Scientist: The target is a MarR-family DNA-binding transcriptional regulator from Alphaproteobacteria: MTDQKSGMDKAMAEDTRPENRETAPLLALESFLPYRLNLVSETVSQAFASLYETQFGIARPEWRVIALLGQYGQLTAKTIGERSAMHKTKVSRAVASLEKRKLVVRTPNPDDMRESFVELAHEGQAIYEAIVPQALAFTKALHESLSAAQRDVLDDMLERIMERVKTLRQQGL

The starting antibody Fv is: VH: DVQLQESGPGLVKPSQSLSLTCTVTGYRITGAAGWNWIRQFPGNELEWMGYIMKFGFIDYNPSLKSRISITRDTSKNQFFLQLNPVTTEDTATYYCARLDFQTRILDYWGQGTLVTVSA VL: DIKMTQSPSLMSASPGEKVTMTCSASSSVIYVYWYQQKPRSSPKPWIYLTSKLASGVPARFSGSGSGTSYSLTISSMEAEDAATYYCQQDHRIPWTFGAGTKLEIK

Folding the sequences together gives this model.
């Protein structure tokens, strides 16, 4: 009749021993907000991209540049990167590709010659105007699964997440 | 119905800070719109000062960049202008205005508030 | 900066007259926007994306242009059209307005 002491010793051994480093916690990507947001964004963007890629030979980074320039007019590459969440290298490659096709033009910033402005050329504007109705139809189709109230909540949640990240970055994240 | 209302002091001394509030009713400032400050000088010249957009994207008139700050408080549905320091050349009527993203026009304006910068 | 030059700075028209005022940009823009302002009032949206009428604007108004040259036309002047009209560009920061065309009724 020594089983009671064995059981207690086993229970205490399990409690008193720290897990070794080989059993460190796992990151469940399906519950990790940055992964989930990226997966949704990439999936949605890919679904729309086949349309303008087929019609115009415009890659996804190039469309993001065109869309921002269509909405805001002339921008710097820095602002394009900030508003599209694109790394500066990807922005630079996309702008260069569009410039080679004469869809955008660059002009030097007279107040800072290390910086240039980018804007749509005439043909770039025409492509933008051709894609916009299709983009609006696509987003309308996405919204059909959501109520007006759900769309409002989604907008608020996206705003809150963006603001929270700004705060964390100011705190040294 | 969307309404914008400017508020703040009408008299500011040179070298001090100008602070204005725009209170928005009938629309959430986190919606799909941009929020602008425009001023009109005593000769009726209009000057765009800057905007704060959805997700907090900001641009300023480069002529004001060292002096201007535009911020918002989404819980109060307000956005703000700070201009520091001011001179007598900043005397103007200050407007806040909403940019509609579909039309890209400033579609709703406040009534305007006159700010006089004088010793 | 893109300078927006409006001409004339002041004009008069009798009821029923056709009115045309111009807005010239110092470099090419894509769209121009027009605002109407009456004394002691805020500017009102009038014409957007060069040629589209804002809500409530009478059909006698029209806008046209491209590149650096734009215009606002009233097909038949009415007394209520007396106001100052400003054009604006949003192609390049800073966004800029013209100095205005003041339109008076005779």
């Amino acid at each position: 009749m020594t089983d009671q002491k064995s059981g207690m010793d086993k229970a205490m051994a399990e409690d008193t021993r720290p897990e070794n480093r080989e059993t460190a916690p796992l990151l469940a990507l399906e519950s990790f907000l940055p992964y989930r947001l990226n997966l949704v964004s990439e999936t949605v963007s890919q679904a729309f991209a086949s349309l303008y890629e087929t019609q115009f030979g415009i890659a996804r980074p190039e469309w993001r540049v065109i869309a921002l320039l269509g909405q805001y007019g002339q921008l710097t590459a820095k602002t394009i990167g900030e508003r599209s969440a694109m790394h500066k290298t990807k922005v630079s490659r996309a702008v260069a590709s569009l410039e080679k096709r004469k869809l955008v033009v660059r002009t030097p910033n007279p107040d800072d010659m290390r910086e240039s402005f980018v804007e749509l050329a005439h043909e770039g504007q025409a492509i933008y105007e051709a894609i916009v109705p299709q983009a609006l139809a696509f987003t309308k189709a996405l919204h059909e699964s959501l109520s007006a109230a759900q769309r409002d909540v989604l907008d608020d949640m996206l705003e809150r997440i963006m603001e929270r990240v700004k705060t964390l970055r100011q705190q040294g994240l | 119905d969307v309404q914008l209302q400017e508020s703040g002091p009408g008299l500011v001394k040179p070298s001090q800070s100008l602070s204005l509030t725009c209170t928005v009713t009938g629309y959430r400032i986190t919606g799909a719109a941009g929020w602008n400050w425009i001023r009109q000088f005593p000769g009726n010249e209009l000057e765009w000062m800057g905007y704060i957009m959805k997700f907090g994207f900001i641009d300023y008139n480069p002529s004001l960049k060292s002096r201007i700050s535009i911020t918002r408080d989404t819980s109060k549905n307000q956005f703000f202008l700070q201009l520091n320091p001011v001179t007598t050349e900043d005397t103007a009527t200050y407007y806040c205005a909403r940019l509609d993203f579909q039309t890209r026009i400033l579609d709703y304006w406040g009534q305007g508030t006159l700010v006089t910068v004088s010793a | 900066d893109i300078k927006m030059t409006q001409s004339p700075s002041l004009m008069s028209a009798s009821p029923g007259e056709k009115v045309t005022m111009t807005c010239s940009a110092s470099s090419s823009v894509i769209y121009v926007y027009w605002y109407q302002q009456k004394p002691r009032s805020s500017p009102k949206p009038w014409i957007y994306l060069t040629s589209k009428l804002a809500s409530g604007v009478p059909a006698r108004f029209s806008g046209s242009g491209s590149g650096t040259s734009y215009s606002l036309t009233i097909s038949s002047m009415e007394a209520e059209d007396a106001a100052t009209y400003y054009c604006q560009q949003d192609h390049r920061i800073p966004w800029t307005f013209g100095a205005g065309t003041k339109l008076e009724i005779k």

How does it sit?

Colleague: All structures and binding effects here are model predictions, not experimental findings. Numbering runs sequentially along each chain, and residues not labelled heavy or light are the target's.

In CDR-H2, heavy Phe55 rests against helical Leu158, Glu159 and Met162, while heavy Tyr51, Phe57 and Asp59 gather around Arg83. Heavy Arg104 in CDR-H3 hydrogen-bonds to the Gly70 backbone. CDR-L1 meets Gln125 and Glu129, and CDR-L3 meets Gln74 and Glu119.

Scientist: What does heavy D59E/F101Q with light D90T do?

Colleague: Predicted binding is essentially unchanged, so the starting design stays. Heavy Glu59 keeps the Arg83 salt bridge, and light 90 only grazes Tyr72 either way. Heavy Gln101 hydrogen-bonds to Gln71, which the phenylalanine merely brushed, but the mutant shows no net gain.

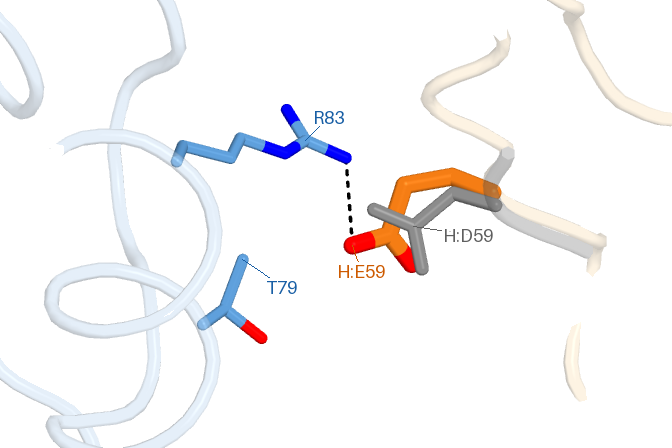
Heavy D59E beside Thr79 and Arg83, with the old side chain gray, the new one orange and target residues blue. These views use one predicted model apiece and draw its polar contacts as dashes; the discussion ignores those that don't recur across predictions.

Scientist: And light I30R alone?

Colleague: It is a better predicted binder and becomes the best design so far. The CDR-L1 isoleucine lay against Gln125; the arginine hydrogen-bonds to the backbone of Leu69, Gly70 and Gln71. A long, positive side chain plausibly suits the exposed carbonyls at this helix end. Heavy Arg104 also gains contacts with Gln71 and Tyr128.

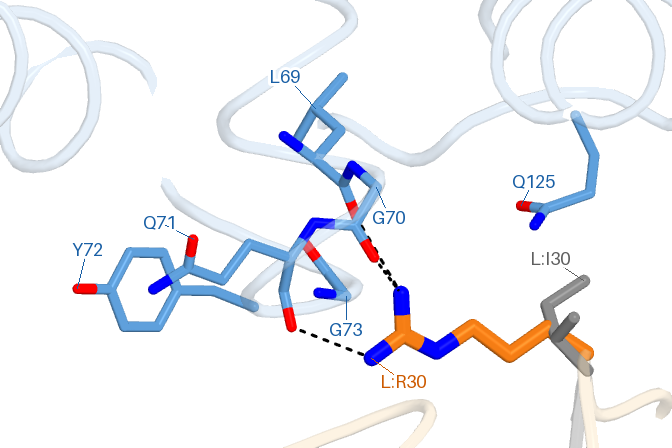
Light I30R with target residues Leu69 through Gly73 and Gln125.

Scientist: What about adding heavy M53E/D59E and light V32A?

Colleague: The mutant comes out level in the prediction and is not kept. Heavy Glu53 retains the methionine's contact with Tyr72, hydrogen-bonds to it, and joins heavy Glu59 in pairing with Arg83. Light 32 has no lasting contact either way. Heavy Arg104 loses its bonds to Gly70 and Tyr128, perhaps offsetting the gains.

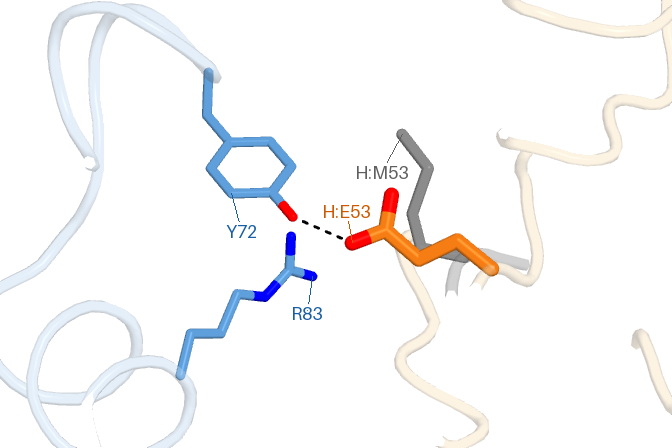
Heavy M53E with Tyr72 and Arg83.

Scientist: How does heavy F55V with light R30K/D90T fare?

Colleague: It is expected to be a much weaker binder. Heavy Val55 loses the phenylalanine's packing against Glu159 and Met162 and its backbone bonds to Glu159 and Lys166. Light Lys30 trades the helix end for the Leu120 backbone, and light Arg92 loses its Glu119 salt bridge. Light Thr90 stays marginal, so I suspect the other two substitutions.

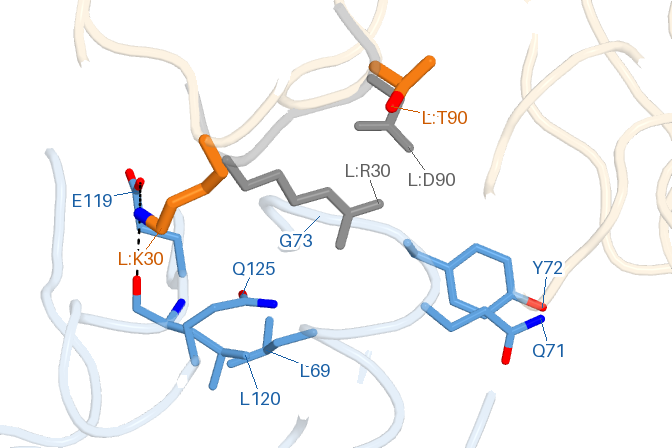
Light R30K/D90T with nearby residues including Leu69, Gln71, Tyr72 and Leu120.

Scientist: And heavy Y51D/R104Y with light R30Q?

Colleague: That comes out far behind in the prediction. With no reliable placement on the target, new contacts cannot be described. The substitutions remove the heavy Tyr51 hydrogen bond to Arg83 and both arginines that held the backbone around Gly70. Any of these losses could matter.

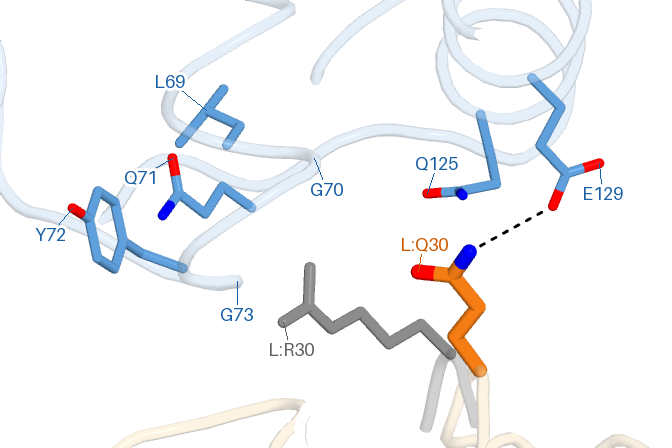
Light R30Q with nearby residues including Leu69, Gly70 and Gln71.

Scientist: What happens with heavy F55N/F101S/Q102M?

Colleague: The combination is predicted to impair binding. Heavy Asn55 gives up Glu159, Met162 and Lys166 and only skims Tyr72, while heavy Tyr51 loses its Arg83 bond. In CDR-H3, heavy Ser101 drops a faint Gln71 contact and heavy Met102 settles against Leu136. That hydrophobic gain apparently cannot repay the losses.

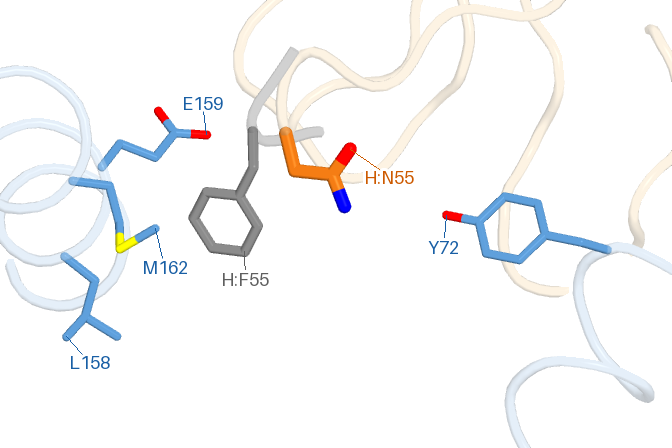
Heavy F55N with Tyr72, Leu158, Glu159 and Met162.

Scientist: And heavy K54S/F101Q with light V32A?

Colleague: This mutant comes out ahead in the prediction and is now the best design so far. Heavy Gln101 hydrogen-bonds to Gln71, though heavy Arg104 loses its Gly70 and Tyr128 bonds. Heavy Ser54, like the lysine, hardly reaches Glu159, and light Ala32 has no stable contact. Heavy F101Q and light V32A each appeared in neutral mutants, so the contacts don't settle the credit.

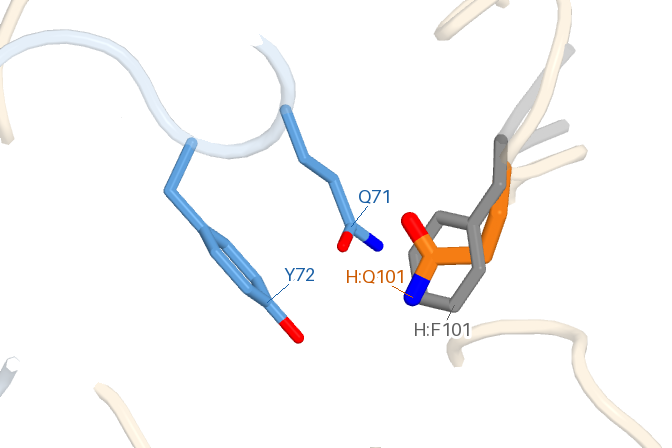
Heavy F101Q with Gln71 and Tyr72.

Scientist: From there, what does heavy F55R with light R30Y/H91Q do?

Colleague: It is a far poorer predicted binder. Heavy Arg55 loses the packing against Leu158, Glu159 and Met162, and the framework's heavy Arg72 loses its Glu159 salt bridge. Light Tyr30 leaves Gly70 and Gln71 for the backbone of Leu120, Ala121 and His122. Light Gln91 preserves the histidine's bonds, so the damage probably lies at the other two positions.

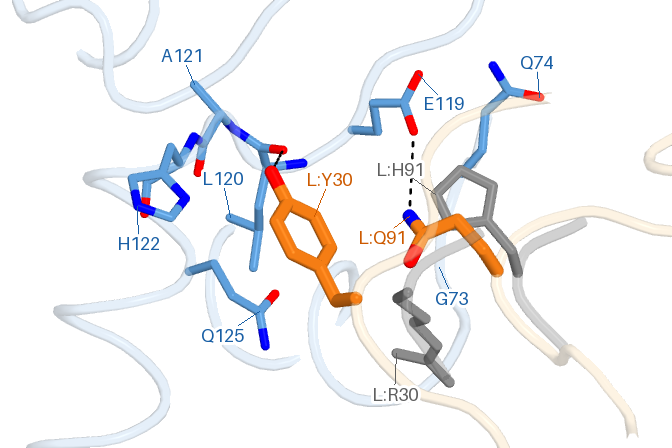
Light R30Y/H91Q with nearby residues including Gln74, Glu119, Leu120 and His122.

Scientist: What about light H91N alone?

Colleague: Predicted binding hardly moves, and the histidine stays. In CDR-L3, asparagine makes the same backbone-to-backbone bond with Gln74 and the same hydrogen bond to Glu119. The ring seems dispensable if another polar group replaces it.

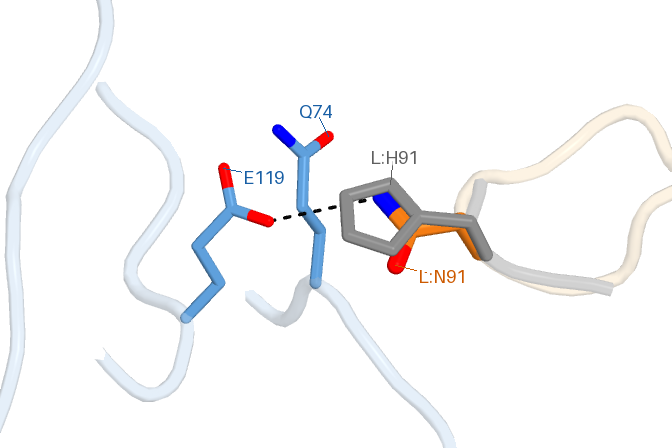
Light H91N with Gln74 and Glu119.

Scientist: And heavy D59E alone?

Colleague: It makes no clear difference to predicted binding and is not adopted. Either acid forms the Arg83 salt bridge, suggesting that the extra length matters little. Heavy Phe57 gains contact with Glu82, while heavy Ile58 loses a backbone bond to Arg83.

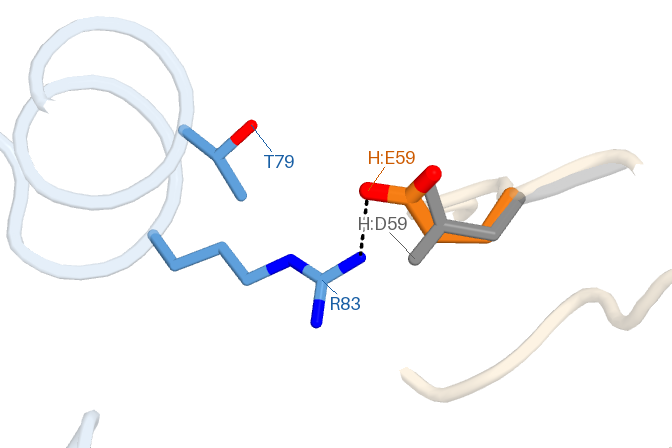
Heavy D59E with Thr79 and Arg83.

Scientist: How about heavy S54R with light Y31K/D90M?

Colleague: Expect a weaker binder. Heavy Arg54 reaches further than serine, pairing with Asp155 and lying against Glu159. But light Lys31 loses the tyrosine's Gln125 bond, and light Arg30 shifts from Gly70 and Gln71 to Leu120. Light Met90 remains peripheral. Disturbing CDR-L1 may cost more than the salt bridge supplies.

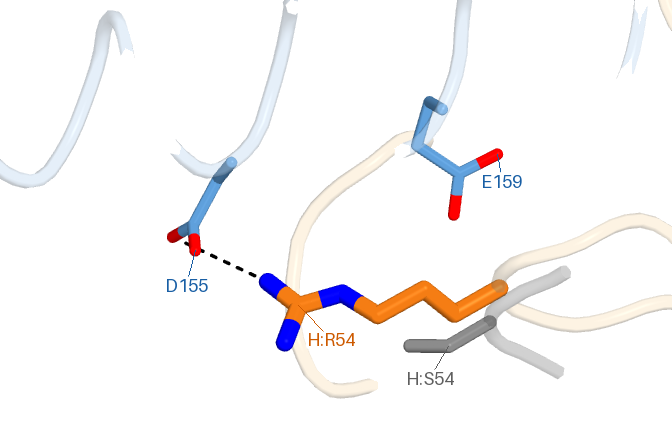
Heavy S54R with Asp155 and Glu159.

Scientist: What does heavy A32Y/M53E/D59E give?

Colleague: It is predicted to improve binding, making it the best design so far. In CDR-H1, heavy Tyr32 lies against Asp155 and hydrogen-bonds to it, where alanine had no lasting contact. Heavy Glu53 adds a Tyr72 hydrogen bond and, alongside heavy Glu59, pairs with Arg83. Those glutamates were in an earlier neutral mutant, which points toward the tyrosine, although the background differs.

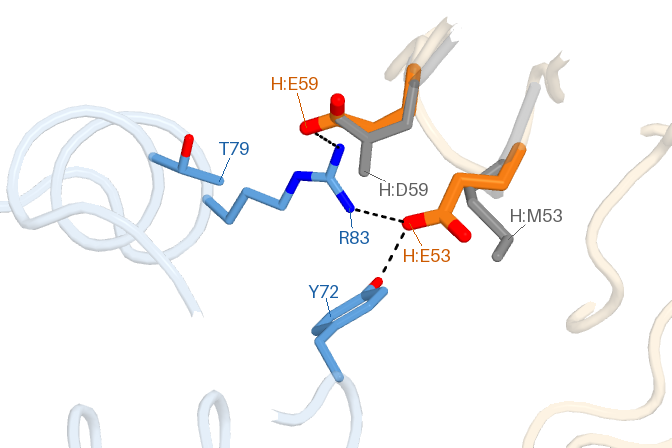
Heavy M53E/D59E with Tyr72, Thr79 and Arg83.

Scientist: And heavy Y51G/F57L/R104N on top of that?

Colleague: The mutant falls behind in the prediction. Heavy Gly51 loses the Arg83 hydrogen bond, and heavy Leu57 loses the ring's packing against Glu82 and Arg83. Heavy Asn104 still bonds to the Gln71 backbone but no longer lies against Tyr72, and heavy Gln101 lets go of Gln71. The smaller side chains probably leave this surface poorly covered.

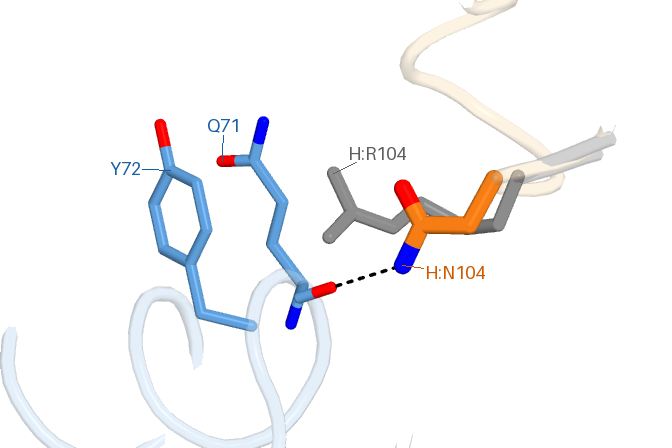
Heavy R104N with Gln71 and Tyr72.

Scientist: What about heavy Y32F/G56D/I58F?

Colleague: It is about equal as a predicted binder, so nothing is carried forward. Heavy Phe32 still rests against Asp155, without the hydrogen bond. At two previously marginal CDR-H2 positions, heavy Asp56 forms a salt bridge with Lys166 and heavy Phe58 makes a backbone bond to Arg83. Either the hydroxyl matters little or these gains compensate.

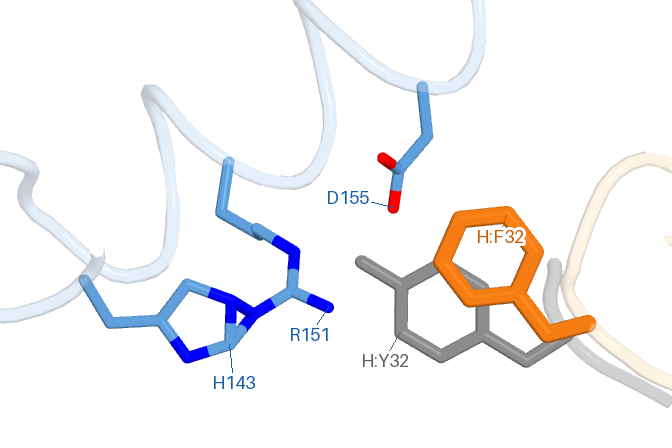
Heavy Y32F with His143, Arg151 and Asp155.

Scientist: And heavy E53Y alone?

Colleague: That is a poorer predicted binder. The tyrosine still contacts Tyr72 and hydrogen-bonds to Gln71, but the glutamate's Tyr72 hydrogen bond and Arg83 salt bridge are gone. Heavy Phe57 also leaves Glu82, and heavy Arg104 shifts off Tyr72. Since uncharged methionine was tolerated here, crowding by the ring may matter as well as lost charge.

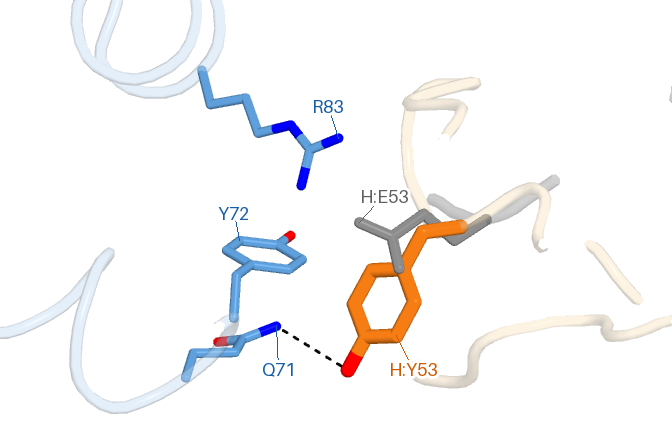
Heavy E53Y with Gln71, Tyr72 and Arg83.

Scientist: Which design is best overall?

Colleague: The one carrying heavy A32Y/M53E/K54S/D59E/F101Q and light I30R/V32A. It is expected to be a much stronger binder than the start, and its interface is modelled with confidence.

Its sequence is: VH: DVQLQESGPGLVKPSQSLSLTCTVTGYRITGYAGWNWIRQFPGNELEWMGYIESFGFIEYNPSLKSRISITRDTSKNQFFLQLNPVTTEDTATYYCARLDQQTRILDYWGQGTLVTVSA VL: DIKMTQSPSLMSASPGEKVTMTCSASSSVRYAYWYQQKPRSSPKPWIYLTSKLASGVPARFSGSGSGTSYSLTISSMEAEDAATYYCQQDHRIPWTFGAGTKLEIK

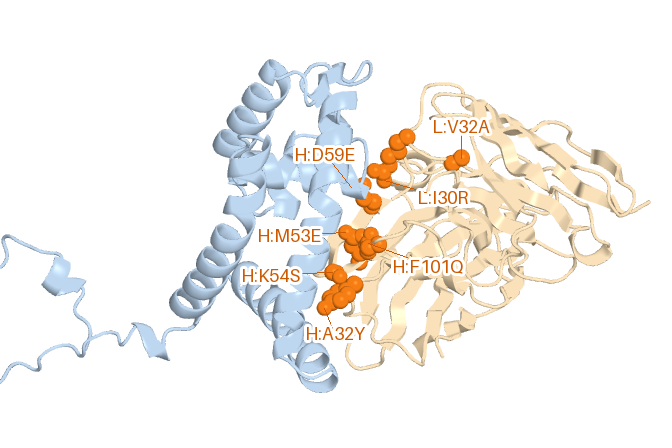
The final complex, with the target pale blue, the binder pale orange and side chains that differ from the start as orange spheres.

Scientist: So what does this target want from a binder?

Colleague: The predictions favor arginine at light 30, bonding to the backbone around Gly70 and Gln71; that is the one gain isolated to a single substitution. They favor phenylalanine at heavy 55 against Leu158, Glu159 and Met162, and probably an aromatic ring at heavy 32 against Asp155. Around Arg83, they favor rings at heavy 51 and 57, either acid at heavy 59, and glutamate over tyrosine at heavy 53.

The best design also meets Gln71 with heavy Gln101 and Arg104, and Gln125 with light Tyr31. Light 91 accepts histidine or asparagine beside Glu119.

The predictions argue against replacing heavy Phe55 or light Arg30, or shrinking the rings around Arg83, although those substitutions always came with others. A new salt bridge or hydrogen bond does not by itself ensure better predicted binding, especially when established contacts are lost.